Nanobody variants against a CheW-like domain-containing protein

The target was a CheW-like domain-containing protein from Gammaproteobacteria.

Target sequence: MRSMRRSEPGVQESQAWRLTLGEGVQAAVSERELVHLVETPALLTVPTCPYFCQWVLVWHERLLPTIDLAAWLQGAPTAHGDRTLAGIVAYQSAPDAMPDYGALLLTKIPERLRVTDDQACELPDHPGGWRELAWSCFRQGEATLPILDLPHLFSQGLPNR

Starting nanobody, numbered sequentially along the chain: EVQLLESGGGEVQPGGSLRLSCAASGFTISDYEMSWYRQAPGKQREWVSYINDFGFTWYAESVKGRFTISRDNAKNTLYLQMSSLRAEDTAVYYCAKIKVVISGQSGGNTPYVWGQGTLVTVKP

Here is the predicted structure of the unmutated complex.
């Protein structure tokens, strides 16, 4: 039985998700890092938390930390009205660690992408702050797309801006 | 009452294969995150594999590509298919029911119900 041809050696391809975090704010996570989408998420406000992470998302028997990255990038709350979409992400803080979960507020349905190593580029300088959010960046056509550092976002925490 | 019962352990030659089973009772296995752990003599229990309630799977680096976690919802049973076994895979294997513990900004998964374990011995 013939199988599909594999990619040539020396060309690394990965699957990713394009996340739209707000107007003009996009980033990527790897294929396995986005595990679910929640429409009309059940959000509970957490007292005394910063403006960008003032909620936990109720998901099954779980309470997930929830981050508004667009708010963090602009240094102020976003005008997101009725929050209607969140992405549930999973990440491993170490190669032999069980995954943990978090939630990111989204404004559009994520899009699947194919990415290769030769698309690597520098993080955007504007808006400032991407160095706190992202491992790396890749070019997609004319756009640049930062790759989120999920363990840093959820385990280390983001400073106030 | 929630119970987990592992089976399928035994002796095997290097390079061999085994399938471990974990029969669950008192809850519906597909509604929960489940994990396999193992404990070699004189070592701390270590994580092996995890499956969430949507069927996504994760593996420790030491077993990736050799072990496969799965479940059969009709039988309410979790499996660990092990292949290309090595001497360092010798351990008591445990299945575990996972619950999420919130701590700070991170969500944590932690085992809170364990089976009794099943011994896997890979001969030298």
């Amino acid at each position: 039985m013939r199988s599909m041809r594999r990619s040539e050696p020396g060309v690394q391809e990965s699957q990713a998700w394009r996340l739209t975090l707000g107007e003009g704010v996009q980033a990527a996570v790897s294929e396995r890092e986005l595990v679910h989408l929640v429409e009309t998420p059940a959000l509970l406000t957490v007292p005394t938390c910063p403006y960008f992470c003032q909620w936990v998302l109720v998901w099954h028997e779980r309470l997930l930390p929830t981050i508004d990255l667009a708010a963090w990038l602009q240094g102020a709350p976003t005008a997101h009205g009725d929050r209607t979409l969140a992405g549930i992400v999973a990440y491993q803080s170490a190669p032999d660690a069980m995954p943990d979960y978090g939630a990111l507020l989204l404004t559009k349905i994520p899009e699947r992408l194919r990415v290769t190593d030769d698309q690597a580029c520098e993080l955007p300088d504007h808006p400032g702050g991407w160095r706190e959010l992202a491992w790396s960046c890749f070019r997609q056509g004319e756009a640049t797309l930062p790759i989120l550092d999920l363990p840093h976002l959820f385990s280390q925490g983001l400073p106030n801006r | 009452e929630v119970q987990l019962l592992e089976s399928g352990g035994g002796e095997v030659q290097p390079g061999g294969s085994l399938r471990l089973s974990c029969a669950a009772s008192g809850f519906t296995i597909s509604d929960y995150e489940m994990s396999w752990y193992r404990q070699a003599p004189g070592k701390q229990r270590e994580w092996v594999s995890y499956i969430n309630d949507f069927g996504f799977t994760w593996y420790a680096e030491s077993v990736k590509g050799r072990f496969t976690i799965s479940r059969d919802n009709a039988k309410n049973t979790l499996y660990l298919q092990m292949s290309s076994l090595r001497a360092e895979d010798t351990a008591v294997y445990y299945c575990a029911k996972i619950k999420v513990v919130i701590s700070g900004q991170s969500g944590g998964n932690t085992p809170y119900v364990w089976g009794q374990g099943t011994l896997v011995t890979v001969k030298p």

All structures and binding outcomes here are computed predictions, with no measurements behind them.

The first design carried G107Q in CDR3, and its modelled interface was plausibly as stable as before. G107 had only grazed target P65, Y91, D100 and Y101, and the glutamine found no lasting partner. The starting nanobody remained the working design.

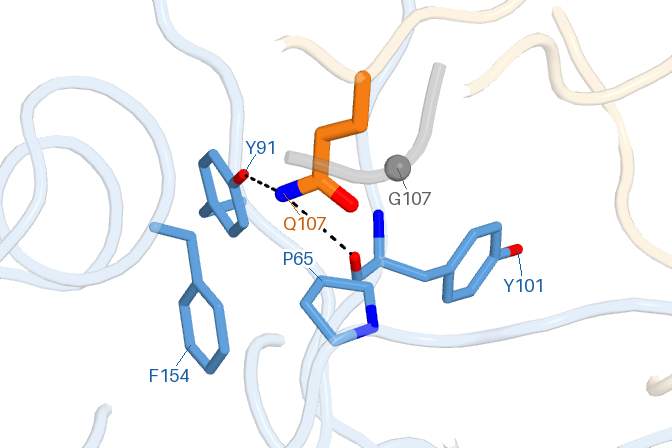
G107Q near target P65, Y91 and Y101, with the old residue gray, the new one orange and target residues blue. Here and below, any dashes link polar atoms that lie close in one sampled model; the text follows the consensus of the predictions, so the two can differ.

W58Q in CDR2, when placed in the working design, was predicted to be highly unfavorable to binding. W58 had rested against target V35, A90, Q92 and P99, a largely nonpolar patch that a smaller, polar side chain presumably could not cover. The variant could not be placed reliably on the target and was dropped.

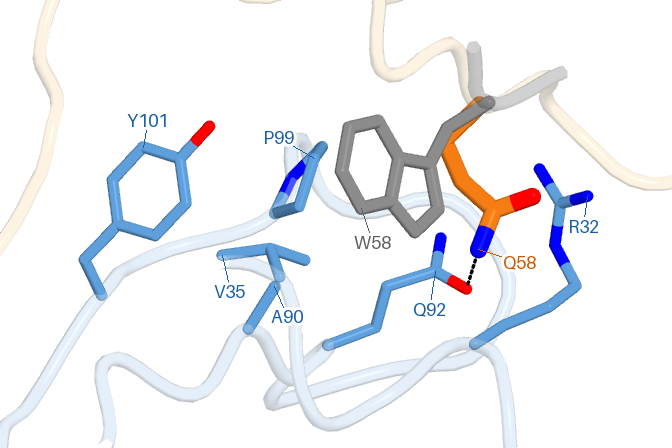
W58Q beside target V35, A90, Q92 and P99.

W58F together with N109E in CDR3 was a predicted loss for binding. F58 still met target A90 and P99 but no longer reached V35 or Q92. E109 stayed against target M98 but lost the asparagine's hydrogen bonds to P99 and D100. New contacts elsewhere, with target P95, D96 and D100, apparently did not compensate. The pair was discarded, and this design alone could not apportion the loss.

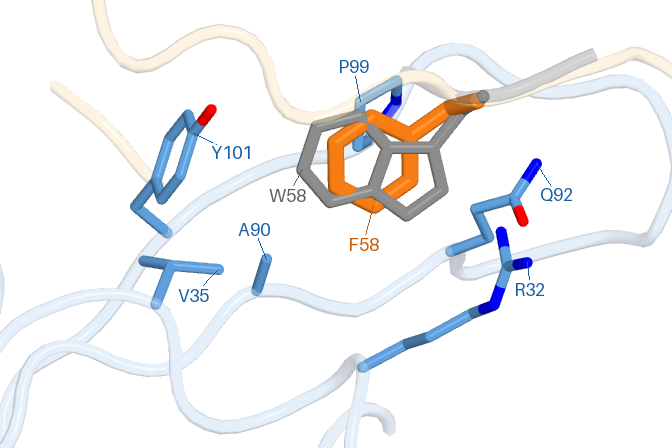
W58F beside target V35, A90, Q92 and P99.

Versus the working design, the F56W variant was predicted to be about an equally good binder. The larger CDR2 ring preserved the contact with target V35 and also reached R32, without evident benefit, so F56 stayed.

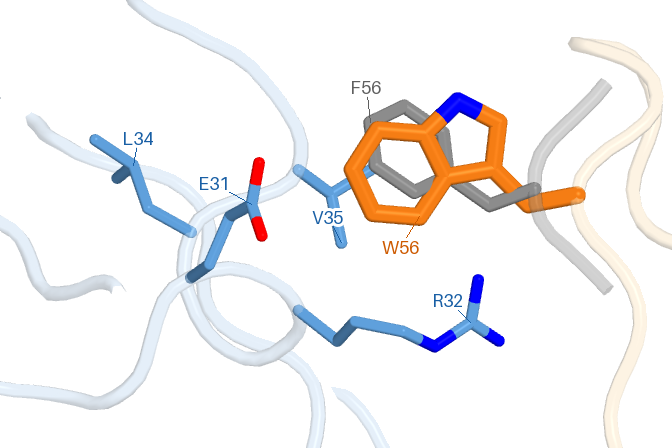
F56W near target R32, L34 and V35.

After N109F, the modelled interface was plausibly less stable. The phenylalanine lay against target M98 and Y101, and the hydrogen bonds to P99 and D100 disappeared. A bulky nonpolar ring may be a poor match for the polar backbone of this target loop. N109 was retained.

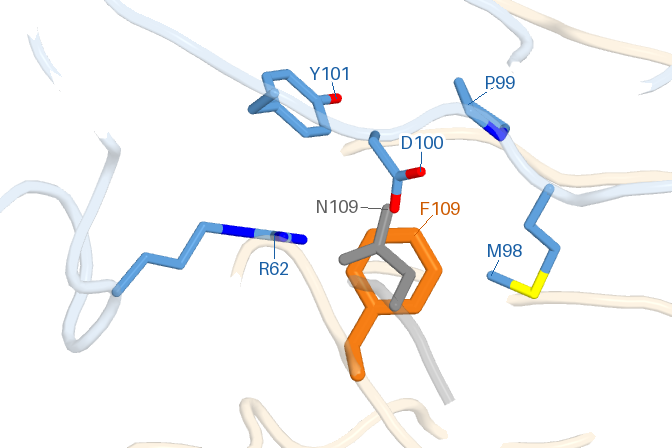
N109F near target M98, P99, D100 and Y101.

Y32H in CDR1 and W58L, placed together in the working design, seemed highly unfavorable to predicted binding. No reliable bound arrangement emerged, and neither was kept. Binder Y32 had merely brushed target E61, so the missing tryptophan was the likelier cause, in line with W58Q, although neither mutation was tested alone.

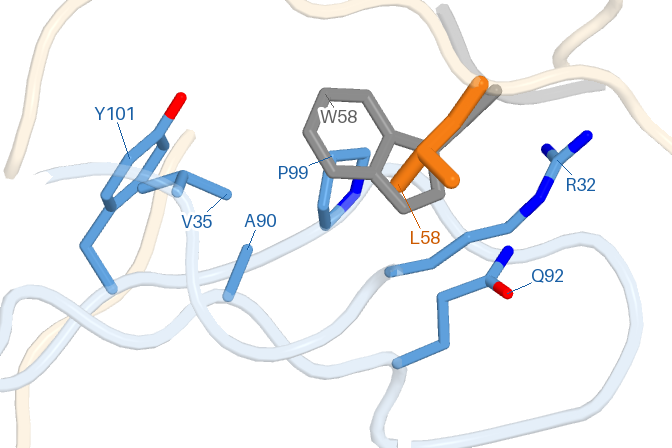
W58L beside target V35, A90, Q92 and P99.

N109E by itself was computed to be roughly binding-neutral and was not adopted. The glutamate gave up the contacts with target M98, P99 and D100, while binder E61 settled against target P95 and binder G104 gained a backbone hydrogen bond to target D100. The asparagine's bonds thus appeared replaceable, which pointed to W58F as the probable liability in the earlier pair.

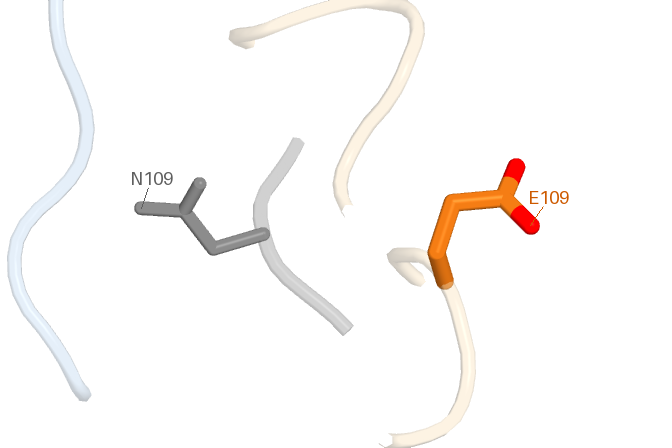
N109E, with the old binder laid onto the new pose and no target residue near enough to draw.

Compared with the working design, the I102L variant was expected to bind about equally well. Both isomers made nonpolar contact from CDR3 to L63 in a target strand, suggesting some tolerance of shape there. I102 was left in place.

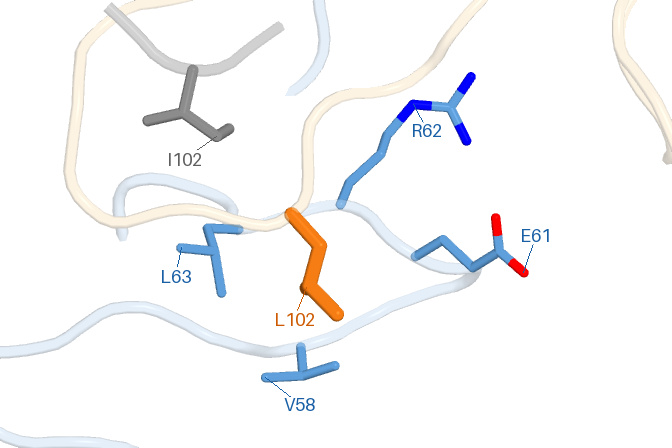
I102L near target V58, R62 and L63, with the old binder laid onto the new pose.

With G107Q and N109Q combined, the modelled interface was plausibly more stable. Q107 now lay along target R62 and L63 and hydrogen-bonded to the L63 backbone. Q109 kept the contact with target M98 and the bond to the P99 backbone, though not the bond to D100. Because G107Q alone had made little difference, the gain came either from N109Q or from cooperation between the two amides. Both entered the working design.

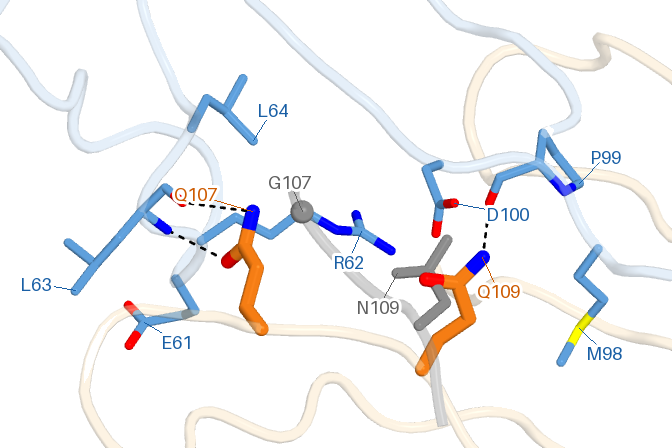
G107Q and N109Q near target R62, L63, M98 and P99.

T57D in CDR2, when added to this working design, seemed favorable to predicted binding. The threonine had engaged R32, in a target helix, only through a backbone hydrogen bond. Aspartate preserved that bond and added a salt bridge to the same arginine, so charge pairing probably explained the gain. The mutation was carried forward.

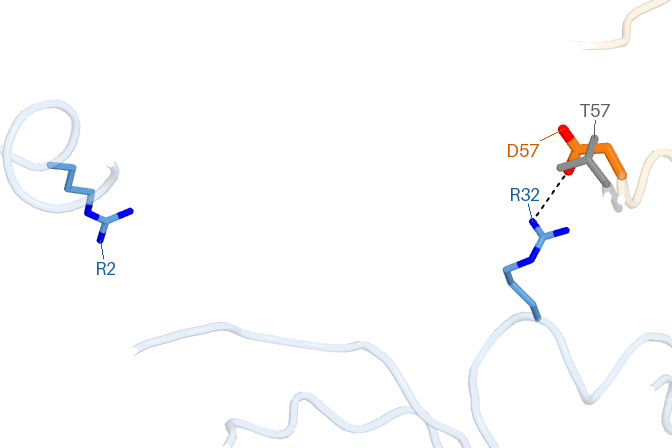
T57D near target R2 and R32.

Y50R with N52F, both in CDR2, was a large predicted loss for binding. R50 still hydrogen-bonded to target Y101 but lacked the tyrosine's packing against M98 and P99. F52 traded a hydrogen bond to target Y101 for contact with W59. Neighboring contacts also shifted: despite some new packing, binder D53 lost its bond to target H60, F56 left target V35, and D57 lost its salt bridge. The pair appeared to disturb the seating of the whole loop, and both were rejected.

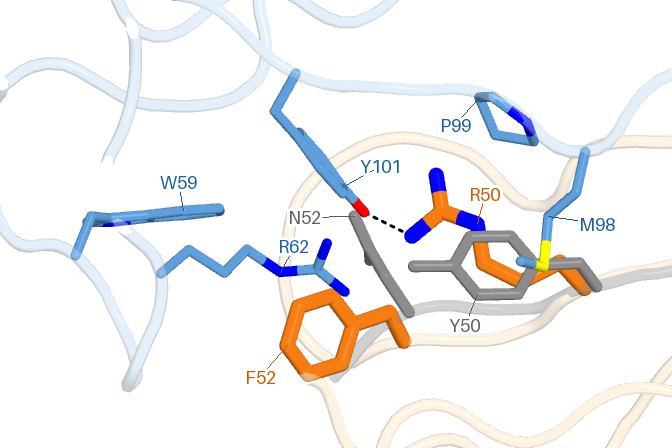
Y50R and N52F near target W59, M98, P99 and Y101.

Versus the working design, the F54L variant was predicted to be the stronger binder. Leucine at this CDR2 position touched target H36, W59 and H60, just as phenylalanine had, so the contacts did not explain the difference. It may simply have fitted better among the three rings. L54 joined the working design.

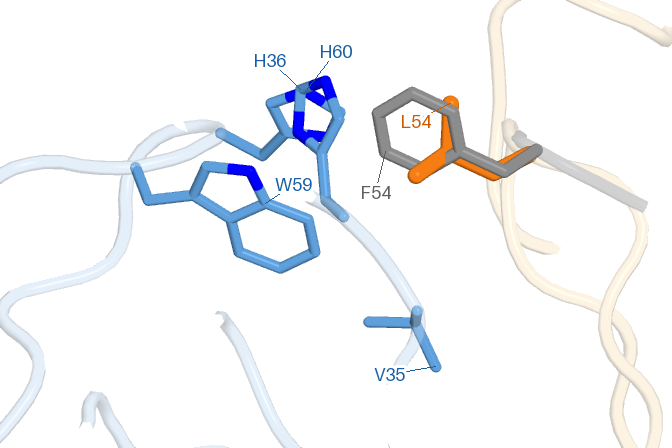
F54L among target H36, W59 and H60.

The modelled interface after V100K in CDR3 was plausibly less stable. Valine had offered target R62 an uncharged surface. Lysine kept that contact and hydrogen-bonded to the target H60 backbone, but brought a positive charge close to the arginine. Binder Q107 also exchanged its hold on target R62 and L63 for a bond to the Y101 backbone. Repulsion and this rearrangement probably outweighed the new bonds, and V100 stayed.

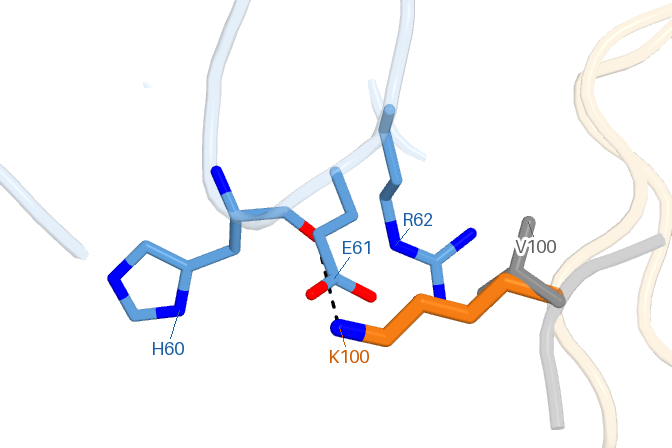
V100K near target H60, E61 and R62.

L54Y and F56V, introduced together, appeared unfavorable to predicted binding. Y54 retained the leucine's partners, reached target V35 and hydrogen-bonded to H60. The short V56, however, lost target V35 and only skimmed R32, while binder W58 also moved from V35 to R32. Poorer coverage of V35 was a possible cause, but the mutations were not separated, and neither was kept.

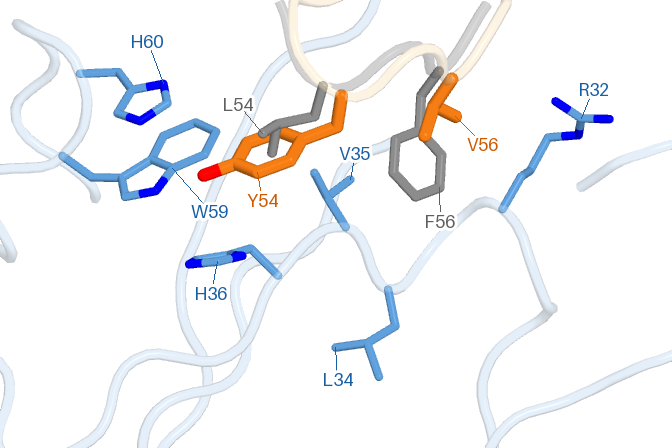
L54Y and F56V near target R32, V35, H36, W59 and H60.

F56Y was a computed loss for binding and was set aside. The tyrosine ring still met target V35, but binder W58 no longer did. Since the larger tryptophan had been tolerated at position 56 in an earlier background, the hydroxyl seemed a likelier source of disturbance than size alone.

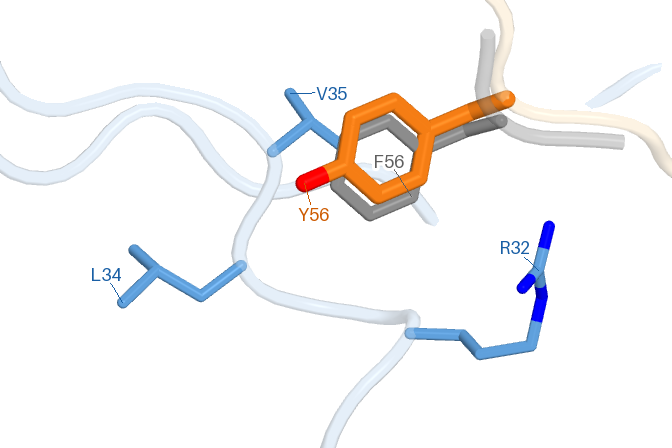
F56Y near target R32, L34 and V35.

Against the working design, the L54I variant was expected to be the weaker binder. Isoleucine kept target W59 and H60 but lost H36, and binder E61 lost its backbone hydrogen bond to target D96. Branching closer to the backbone may have denied isoleucine the reach of leucine, which was retained.

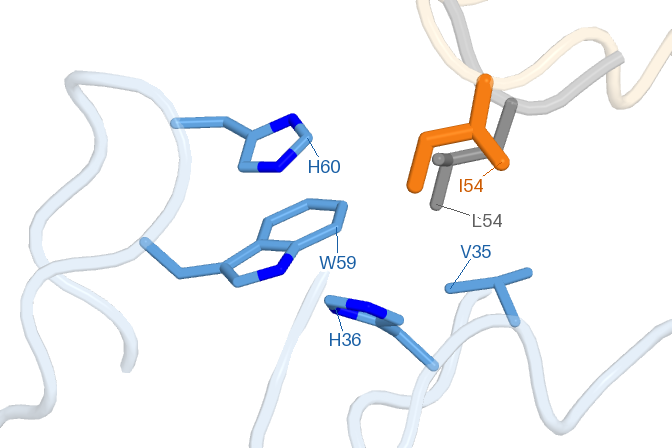
L54I among target H36, W59 and H60.

The best design overall carried F54L, T57D, G107Q and N109Q. It was predicted to bind far better than the starting nanobody, and its interface was modelled with confidence.

Final sequence: EVQLLESGGGEVQPGGSLRLSCAASGFTISDYEMSWYRQAPGKQREWVSYINDLGFDWYAESVKGRFTISRDNAKNTLYLQMSSLRAEDTAVYYCAKIKVVISGQSQGQTPYVWGQGTLVTVKP

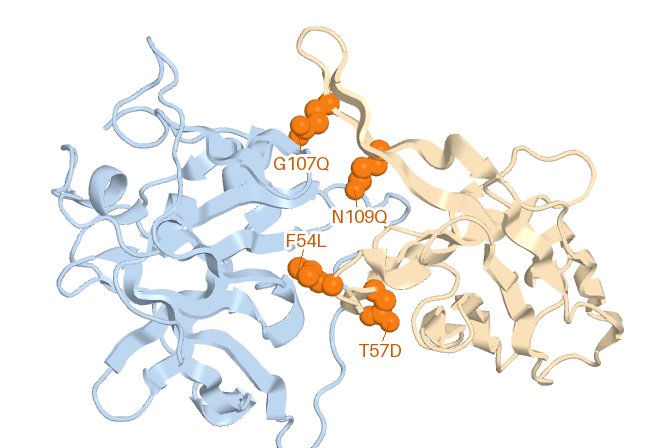
The whole final complex, with the target pale blue, the binder pale orange and the side chains that differ from the start as orange spheres.

Taken together, the predictions favored a binder that covered the target's nonpolar surface with CDR2 and supplied polar partners around it. In CDR2, this meant tryptophan at 58 across target V35, A90, Q92 and P99, phenylalanine or tryptophan at 56 against V35, leucine at 54 among H36, W59 and H60, and aspartate at 57 opposite R32. Binder Y50 and N52 both hydrogen-bonded to target Y101. In CDR3, the predictions favored paired glutamines at 107 and 109 bonding to the target backbone at L63 and P99, uncharged valine at 100 beside target R62, and isoleucine or leucine at 102 against target L63. Binder E33 formed a salt bridge with target R62, and binder W47 and I98 contacted target M98, but these positions were never varied. The predictions disfavored smaller residues at 58, positive charge near target R62, phenylalanine at 109, tyrosine at 56, isoleucine at 54, and the pairs Y50R with N52F and L54Y with F56V.